# Nanobody mutations against a SnoaL-like domain-containing protein

The target was a SnoaL-like domain-containing protein from Actinomycetes.

Target sequence, possibly one domain of the protein: MTDDAVRRVFQSVDSFDPGEFVRLLADDATLVFGNAEPMTGREAIAAGLRAFFSTIGGLRHRIVRNWQVDADIIAETEVTYRRLDGKDVSVVAVSIWRTRDDGLITDYRIFVDLAPVYIV

Starting nanobody, numbered sequentially along the chain: QVQLVESGGGLVQPGGSLRLSCAASGFTFSTSLMTWVRQAPGKGPEWIAVILLGSSRTRTDSTKGRFTISRDNAKNTLYLQMTSLKPEDTALYYCAKLVYQGPGQFKEYRGPGTQVTVSS

Predicted structure:
Amino acid sequence: MTDDAVRRVFQSVDSFDPGEFVRLLADDATLVFGNAEPMTGREAIAAGLRAFFSTIGGLRHRIVRNWQVDADIIAETEVTYRRLDGKDVSVVAVSIWRTRDDGLITDYRIFVDLAPVYIV
Amino acid sequence: QVQLVESGGGLVQPGGSLRLSCAASGFTFSTSLMTWVRQAPGKGPEWIAVILLGSSRTRTDSTKGRFTISRDNAKNTLYLQMTSLKPEDTALYYCAKLVYQGPGQFKEYRGPGTQVTVSS
């Protein structure tokens, strides 16, 4: 069920362990975080996610709604971040990913404005 | 202008301790993300600890538990407490300010660095 697949993805991100997330990806998957240059491959993606996690104290996704269009899954979320100053902030985000026939994710894109996490 | 001046480096025997200091000026220190980076001879830059508001974390398992990052916002000073120093810790240590540029993207401003040499 699409809801279970979406829940599994965000549970892996919310674990705060990049290794859990990249297990869901194809070996040559790409990830685009906002307007940053694409990261390609599990190692690059895990390293990028680890660097990102080092700038926050934690995160938690709440799934607002989701869709599936062919192989693409689109998820609207509210994400609560723990800032490094100890405060929590919530932002809206959209994640879009493509699933291969074997269930692995090949393309993952995150549309989000994280300024509230870093700017006081 | 961002100004960062590291101090506290020097020659120390294996097993010794050092505390590095980084004096910051020209920006609002208390709301800025800060980190320590080291550059050993013949190697690329290596993250030691990523921005922590009252907590510490290392970028590599080899320094986990031995190095502690802290900050004093009243003095505009970032610290790196190093213990149980090993010859492999010999490097130029930089203090850096990180400026949010977008999800997963930071501009880095470094000081000139302070040399730590661990040798008998």

All structures and binding effects described here were predicted by computation, and none was measured.

## Trial 1: P103E

P103E was tried on the starting design, and predicted binding dropped sharply. In the binder's CDR3, P103 had rested against target F33, G34, V112 and L114, whereas the glutamate variant could not be placed reliably. Burying a carboxylate in this nonpolar patch was probably costly, as was losing the proline ring that restrained the loop.

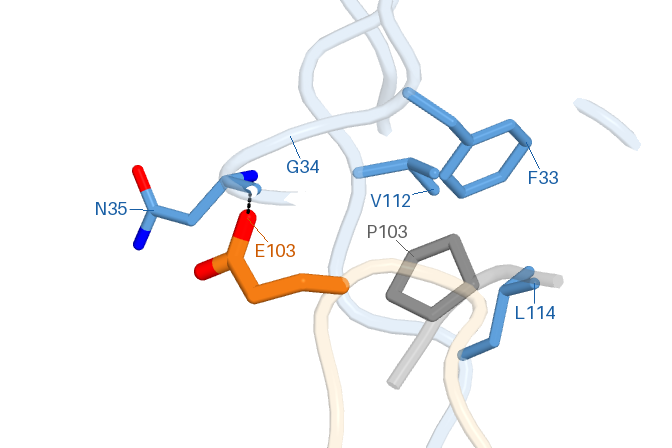
P103E beside target F33, G34, V112 and L114, with the old side chain in gray, the new one in orange and target residues in blue. Each close-up shows one of several predicted models, with close polar atoms joined by dashes; the text follows the consensus of the predictions, so the two can differ.

## Trial 2: F106H

Modelled binding after F106H was much weaker than for the starting design. F106 in CDR3 had lain against target T55 and Y118, and with histidine no dependable binding geometry emerged. The smaller, more polar ring may have been a poor substitute for a hydrophobic phenyl group next to the target's tyrosine.

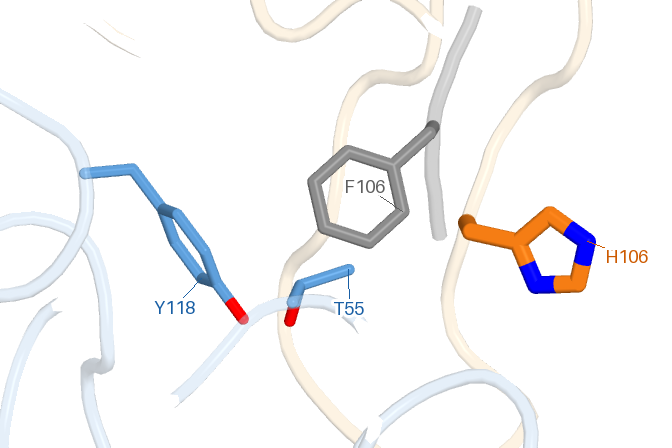
F106H with target T55 and Y118.

## Trial 3: Y100M

Versus the best design so far, the Y100M variant was predicted to be a far weaker binder. Y100 in CDR3 had contacted target L114, A115 and Y118 and hydrogen-bonded to the L114 backbone. The variant's placement was uncertain. Methionine retained hydrophobic character but lacked both the flat ring and the hydroxyl, and either loss could have mattered.

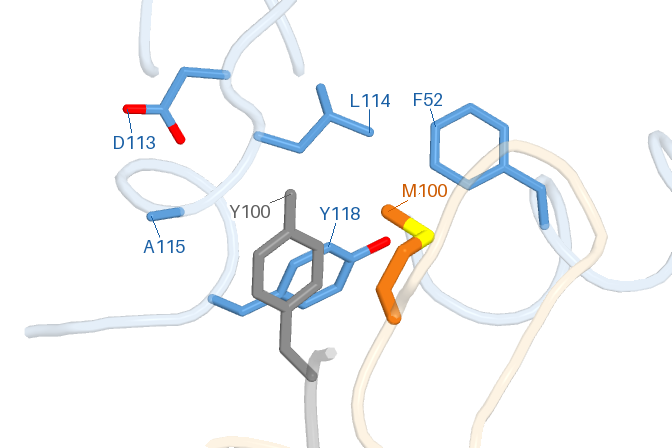
Y100M among target F52, D113, L114, A115 and Y118.

## Trial 4: G54D

The computed binding outlook for G54D was strongly negative. Binder G54, in CDR2, had made no consistent contact with the target, and the variant had no reliable docked position, so contacts did not explain the result. The loop may have needed glycine's backbone freedom, or the new carboxylate may have been repelled by target D85.

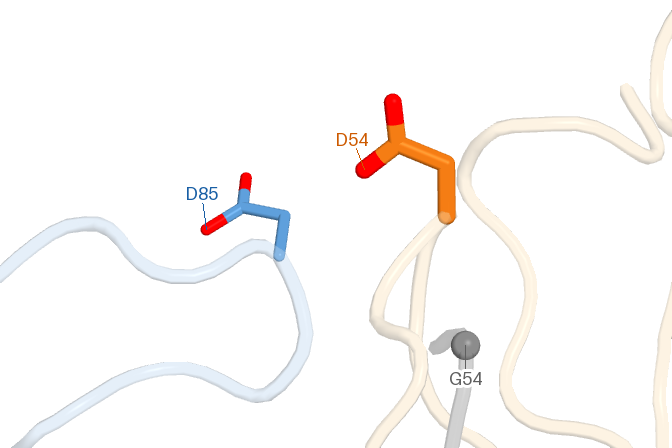
G54D near target D85, with the variant laid onto the earlier design's pose.

## Trial 5: V50W

In the predictions, V50W appeared to compromise binding severely. The binder's V50, in CDR2, had sat against S54 on a target helix. No trustworthy complex was obtained with tryptophan, possibly because its large indole did not fit a space that had suited a short, branched side chain.

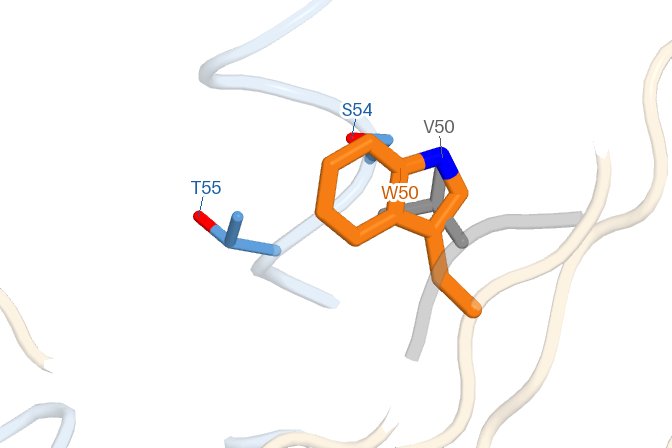
V50W near target S54 and T55, with the variant superimposed on the earlier design's pose.

## Trial 6: P103W

Predicted engagement of the target waned greatly with P103W. The fit of binder P103 against target F33, G34, V112 and L114 gave way to an uncertain arrangement. Tryptophan added nonpolar surface without adding charge, so the result suggested that hydrophobicity was not enough here, and that proline's compactness or backbone shape mattered.

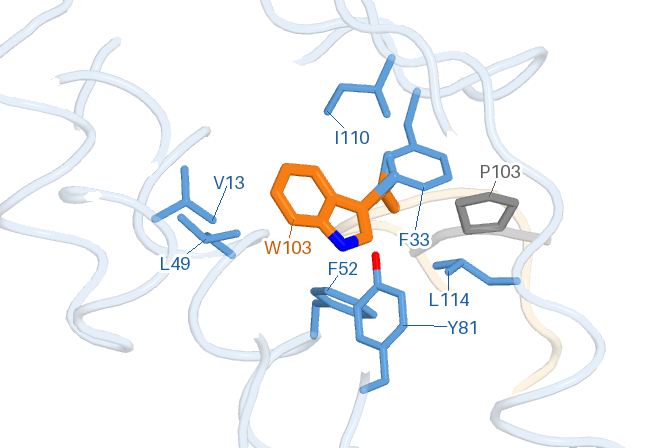
P103W with target residues including F33, L49, F52, Y81 and L114.

## Trial 7: T31M

When T31M was tried, modelled binding fell far below that of the starting design. T31 in CDR1 had leaned on V120, the last residue of the target sequence, but the variant could not be positioned with confidence. Although methionine generally suits a valine neighbour, its longer, more flexible chain may have been hard to accommodate.

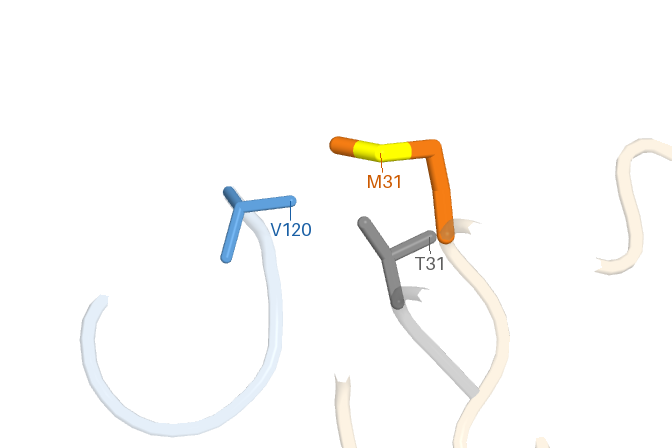
T31M next to target V120.

## Trial 8: P103F

Binding after P103F was computed to be much weaker. No well-defined interface replaced the one in which the binder's proline met target F33, G34, V112 and L114. Phenylalanine, smaller than tryptophan and wholly nonpolar, also fared badly, strengthening the inference that this CDR3 position depended on shape.

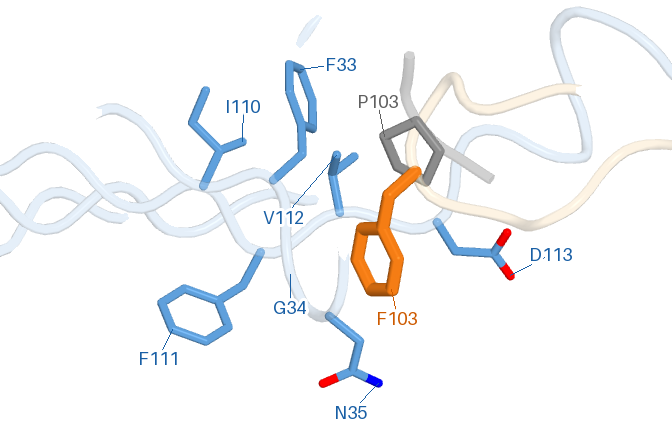
P103F with target residues including F33, G34, N35 and V112.

## Trial 9: P103R

Against the best design so far, the P103R variant was expected to be by far the weaker binder. Arginine put a long, positively charged chain where proline had met the target's nonpolar patch around F33 and L114, and its own contacts could not be established. With both charges and uncharged aromatics disfavored, the loss of proline was the simplest shared explanation.

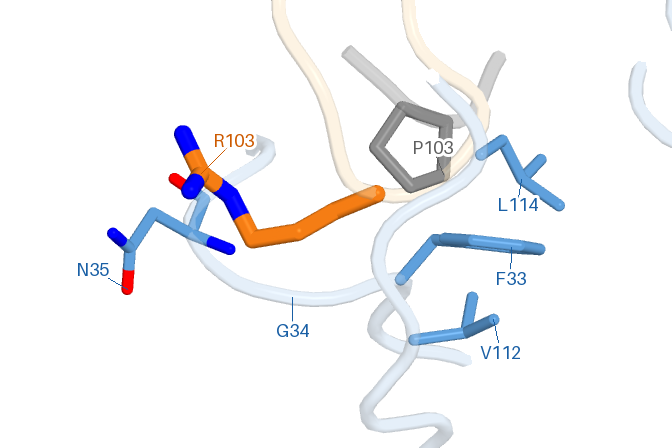
P103R beside target F33, G34, N35, V112 and L114.

## Trial 10: V50L

For V50L, the predicted binding outlook was very unfavorable. Binder V50 had contacted target S54, while the leucine variant found no convincing orientation. Leucine is only one carbon larger, but it branches farther from the backbone. Together with V50W, this suggested little tolerance for extra bulk at this CDR2 position.

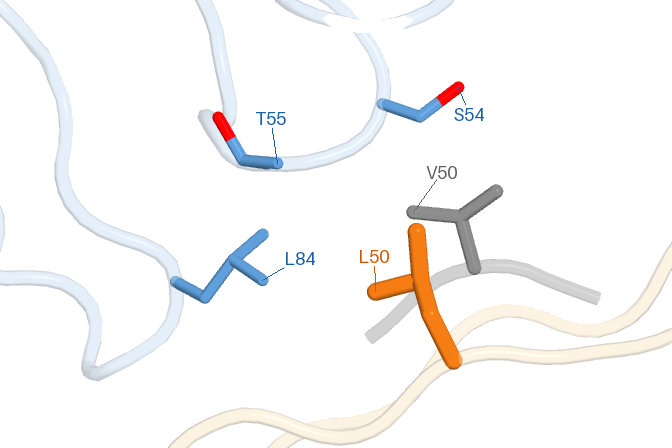
V50L with target S54, T55 and L84.

## Trial 11: Y100R

As modelled, Y100R appeared to impair binding heavily. It removed the CDR3 tyrosine that had lain against target L114, A115 and Y118 and bonded to the L114 backbone, leaving the complex poorly defined. Arginine can donate hydrogen bonds, but like methionine it probably could not reproduce the rigid ring's fit to this largely nonpolar surface.

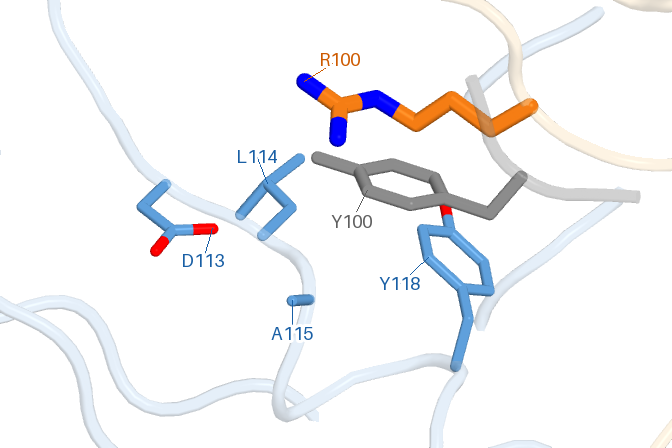
Y100R near target D113, L114, A115 and Y118, with the variant laid onto the earlier design's pose.

## Trial 12: I51M

Computed engagement of the target by the I51M variant fell steeply. I51 in CDR2 had only grazed target L84, and the variant's position was unresolved. So slight a contact hardly explained the loss, though isoleucine may have helped support the loop from within the nanobody. The starting design remained the best design so far.

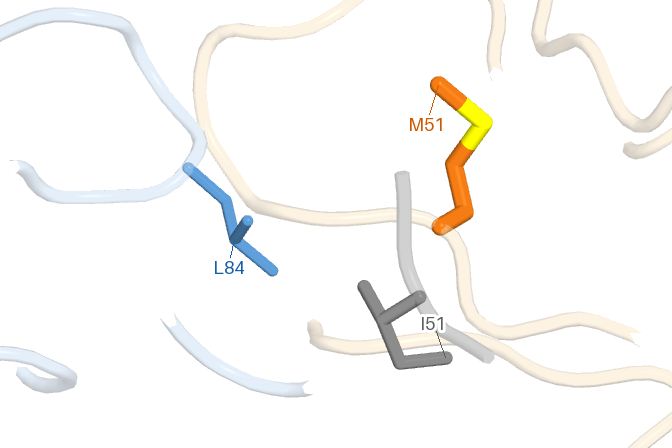
I51M near target L84, with the variant superimposed on the earlier design's pose.

## Trial 13: S55G

S55G was tried, and predicted binding rose greatly. Binder S55 in CDR2 had no lasting target contact, and the glycine only brushed target L84 and D85. The larger changes lay elsewhere: binder R57 gained a hydrogen bond to the backbone of target F53 and settled against target S54. Meanwhile, binder V50 lost its contact with target S54, and binder F106 lost target T55.

Glycine can adopt backbone angles that are difficult for other residues, which may have let CDR2 bring R57 onto the target helix. S55G was carried forward.

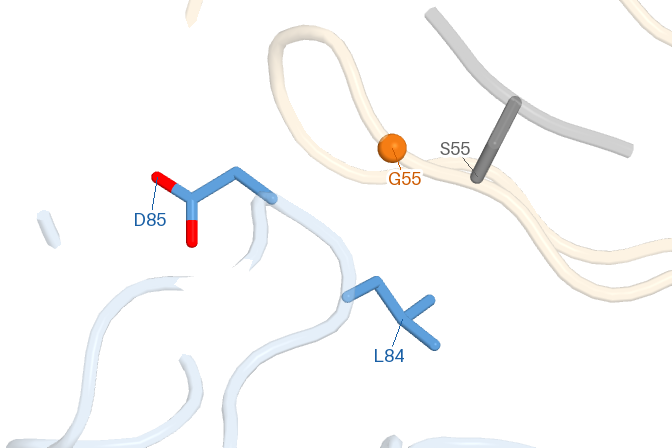
S55G near target L84 and D85, with the old binder laid onto the new pose.

## Trial 14: G55I

Predicted binding after G55I was much weaker than for the S55G design. The light touch of binder G55 on target L84 and D85 gave way to a complex with no reliable geometry. A bulky, β-branched residue probably restricted the turn or crowded that target loop, consistent with glycine also having outperformed serine. G55 was kept.

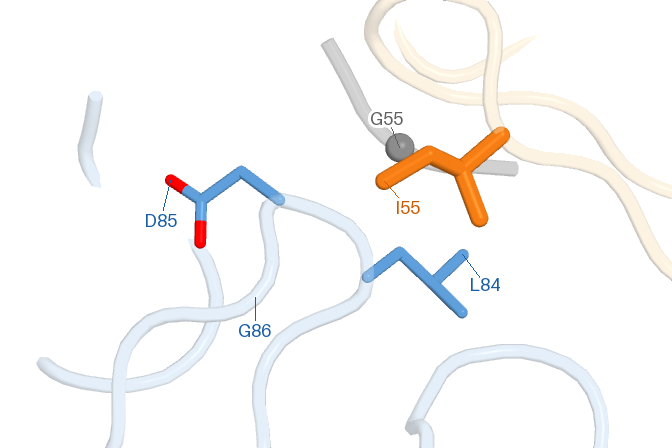
G55I beside target L84, D85 and G86.

## Trial 15: G102S

Versus the best design so far, the G102S variant was predicted to be the weaker binder. G102 in CDR3 had no persistent target contact, and serine made only a glancing one with target N35. That did not account for the decline, although the loop may have preferred a flexible glycine just before P103. The mutation was dropped.

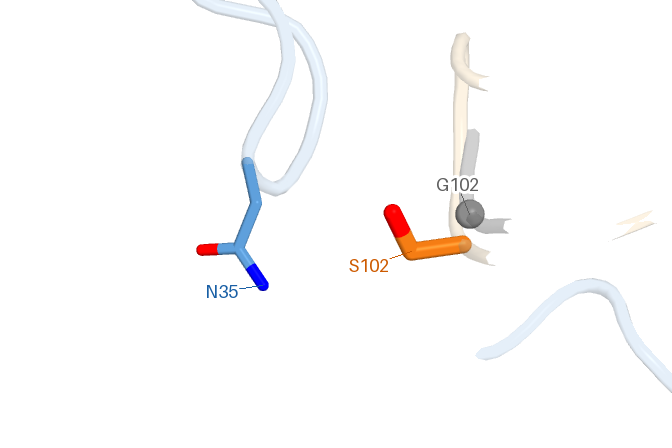
G102S next to target N35.

## Trial 16: T31D

The modelled binding outlook for T31D was strongly negative relative to the S55G design. Binder T31 had sat firmly against target V120, whereas aspartate scarcely reached it. Threonine's methyl group probably suited the valine better than a carboxylate did. Given the earlier result with methionine, this CDR1 position seemed to favor a side chain that was both small and uncharged.

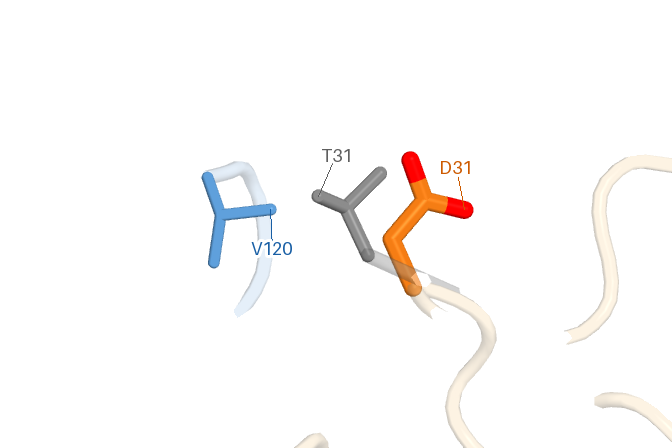
T31D next to target V120.

## Trial 17: P103Y

By computation, P103Y appeared to compromise binding severely. Of the binder proline's partners, tyrosine kept target G34 but lost F33, V112 and L114. It instead lay against target N35, with a hydrogen bond between their backbones. Binder Q105 also gained contact with N35 and a hydrogen bond to its backbone, and binder R57 bonded to the backbone of target I56.

These new polar interactions apparently could not make up for proline's fit in the nonpolar patch. The S55G design remained the best design so far.

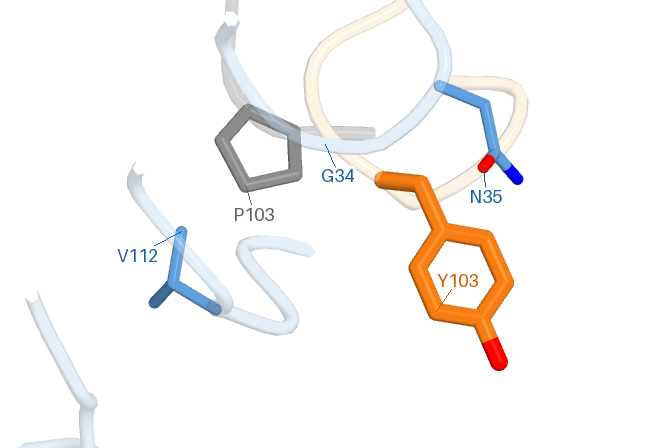
P103Y with target G34, N35 and V112, with the old binder laid onto the new pose.

## Trial 18: L52W

Predicted engagement of the target intensified with L52W. In CDR2, leucine had contacted only target L84, while tryptophan spread across target R83, L84, Y118, I119 and V120. Binder W47 gained contact with target A51, and binder V50 returned to target S54. On the other hand, binder L53 lost a contact with target V120, and binder R59 came near the similarly charged target R50.

The broad indole probably bridged the target's L84 loop and its C-terminal residues well enough to outweigh those costs. L52W was carried forward with S55G.

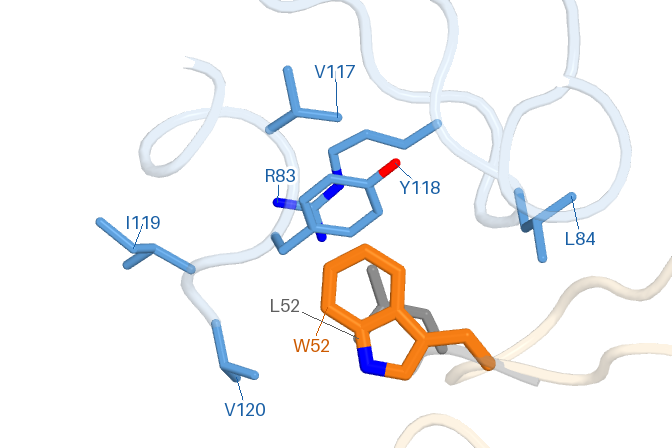
L52W among target R83, L84, Y118, I119 and V120.

## Trial 19: L33M

L33M was tried on the L52W/S55G design, and modelled binding rose. Binder L33 in CDR1 had only skimmed target L84 and Y118, whereas methionine nestled against target T55 and Y118. Its unbranched, flexible chain probably reached a surface that leucine could not cover, without bringing in a charge. The mutation was kept.

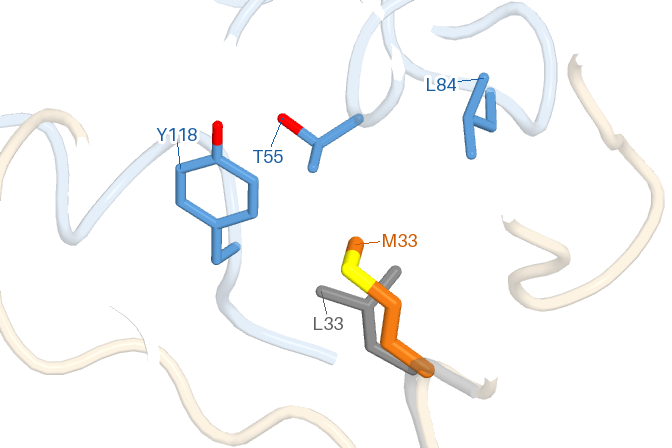
L33M with target T55, L84 and Y118.

## Final design: L33M/L52W/S55G

The best design overall carried L33M/L52W/S55G. It was predicted to bind far better than the starting design, and its interface was modelled with confidence.

Final sequence: QVQLVESGGGLVQPGGSLRLSCAASGFTFSTSMMTWVRQAPGKGPEWIAVIWLGGSRTRTDSTKGRFTISRDNAKNTLYLQMTSLKPEDTALYYCAKLVYQGPGQFKEYRGPGTQVTVSS

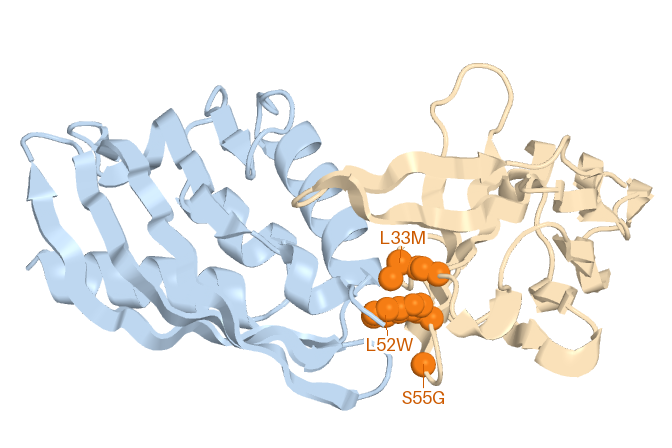
The whole final complex, with the target in pale blue, the binder in pale orange and the side chains changed by L33M/L52W/S55G as orange spheres.

## What the predictions favored for this target

In CDR3, the predictions favored keeping the original ring-shaped side chains. In the final model, binder Y100 lay against target L114, A115 and Y118 and hydrogen-bonded to the L114 and A115 backbones. Binder P103 fitted the patch formed by target F33, G34, V112 and L114, and binder F106 met target T55 and Y118. Target Y118 was also a partner for both hydrophobic side chains that improved predicted binding: a broad aromatic at binder position 52 and a flexible methionine at 33.

Elsewhere, the predictions favored compact residues, with binder T31 against target V120 and binder V50 against target S54 and L84. Glycine was preferred at binder positions 54, 55 and 102, and isoleucine at 51, possibly for loop shape, since they made little direct contact. Binder R57 contacted target F16, S54 and L84 and bonded to the F53 backbone, and the binder's framework D61 formed a salt bridge with target R50, although neither R57 nor D61 was tested by mutation.

The predictions disfavored every replacement tried for binder Y100, P103 and F106, along with extra bulk at positions 31, 50 and 55 and aspartate at 31 or 54. Larger or longer side chains helped where they extended onto nearby, mostly nonpolar target surface, whereas added hydrogen bonds did not rescue a variant that gave up its nonpolar fit.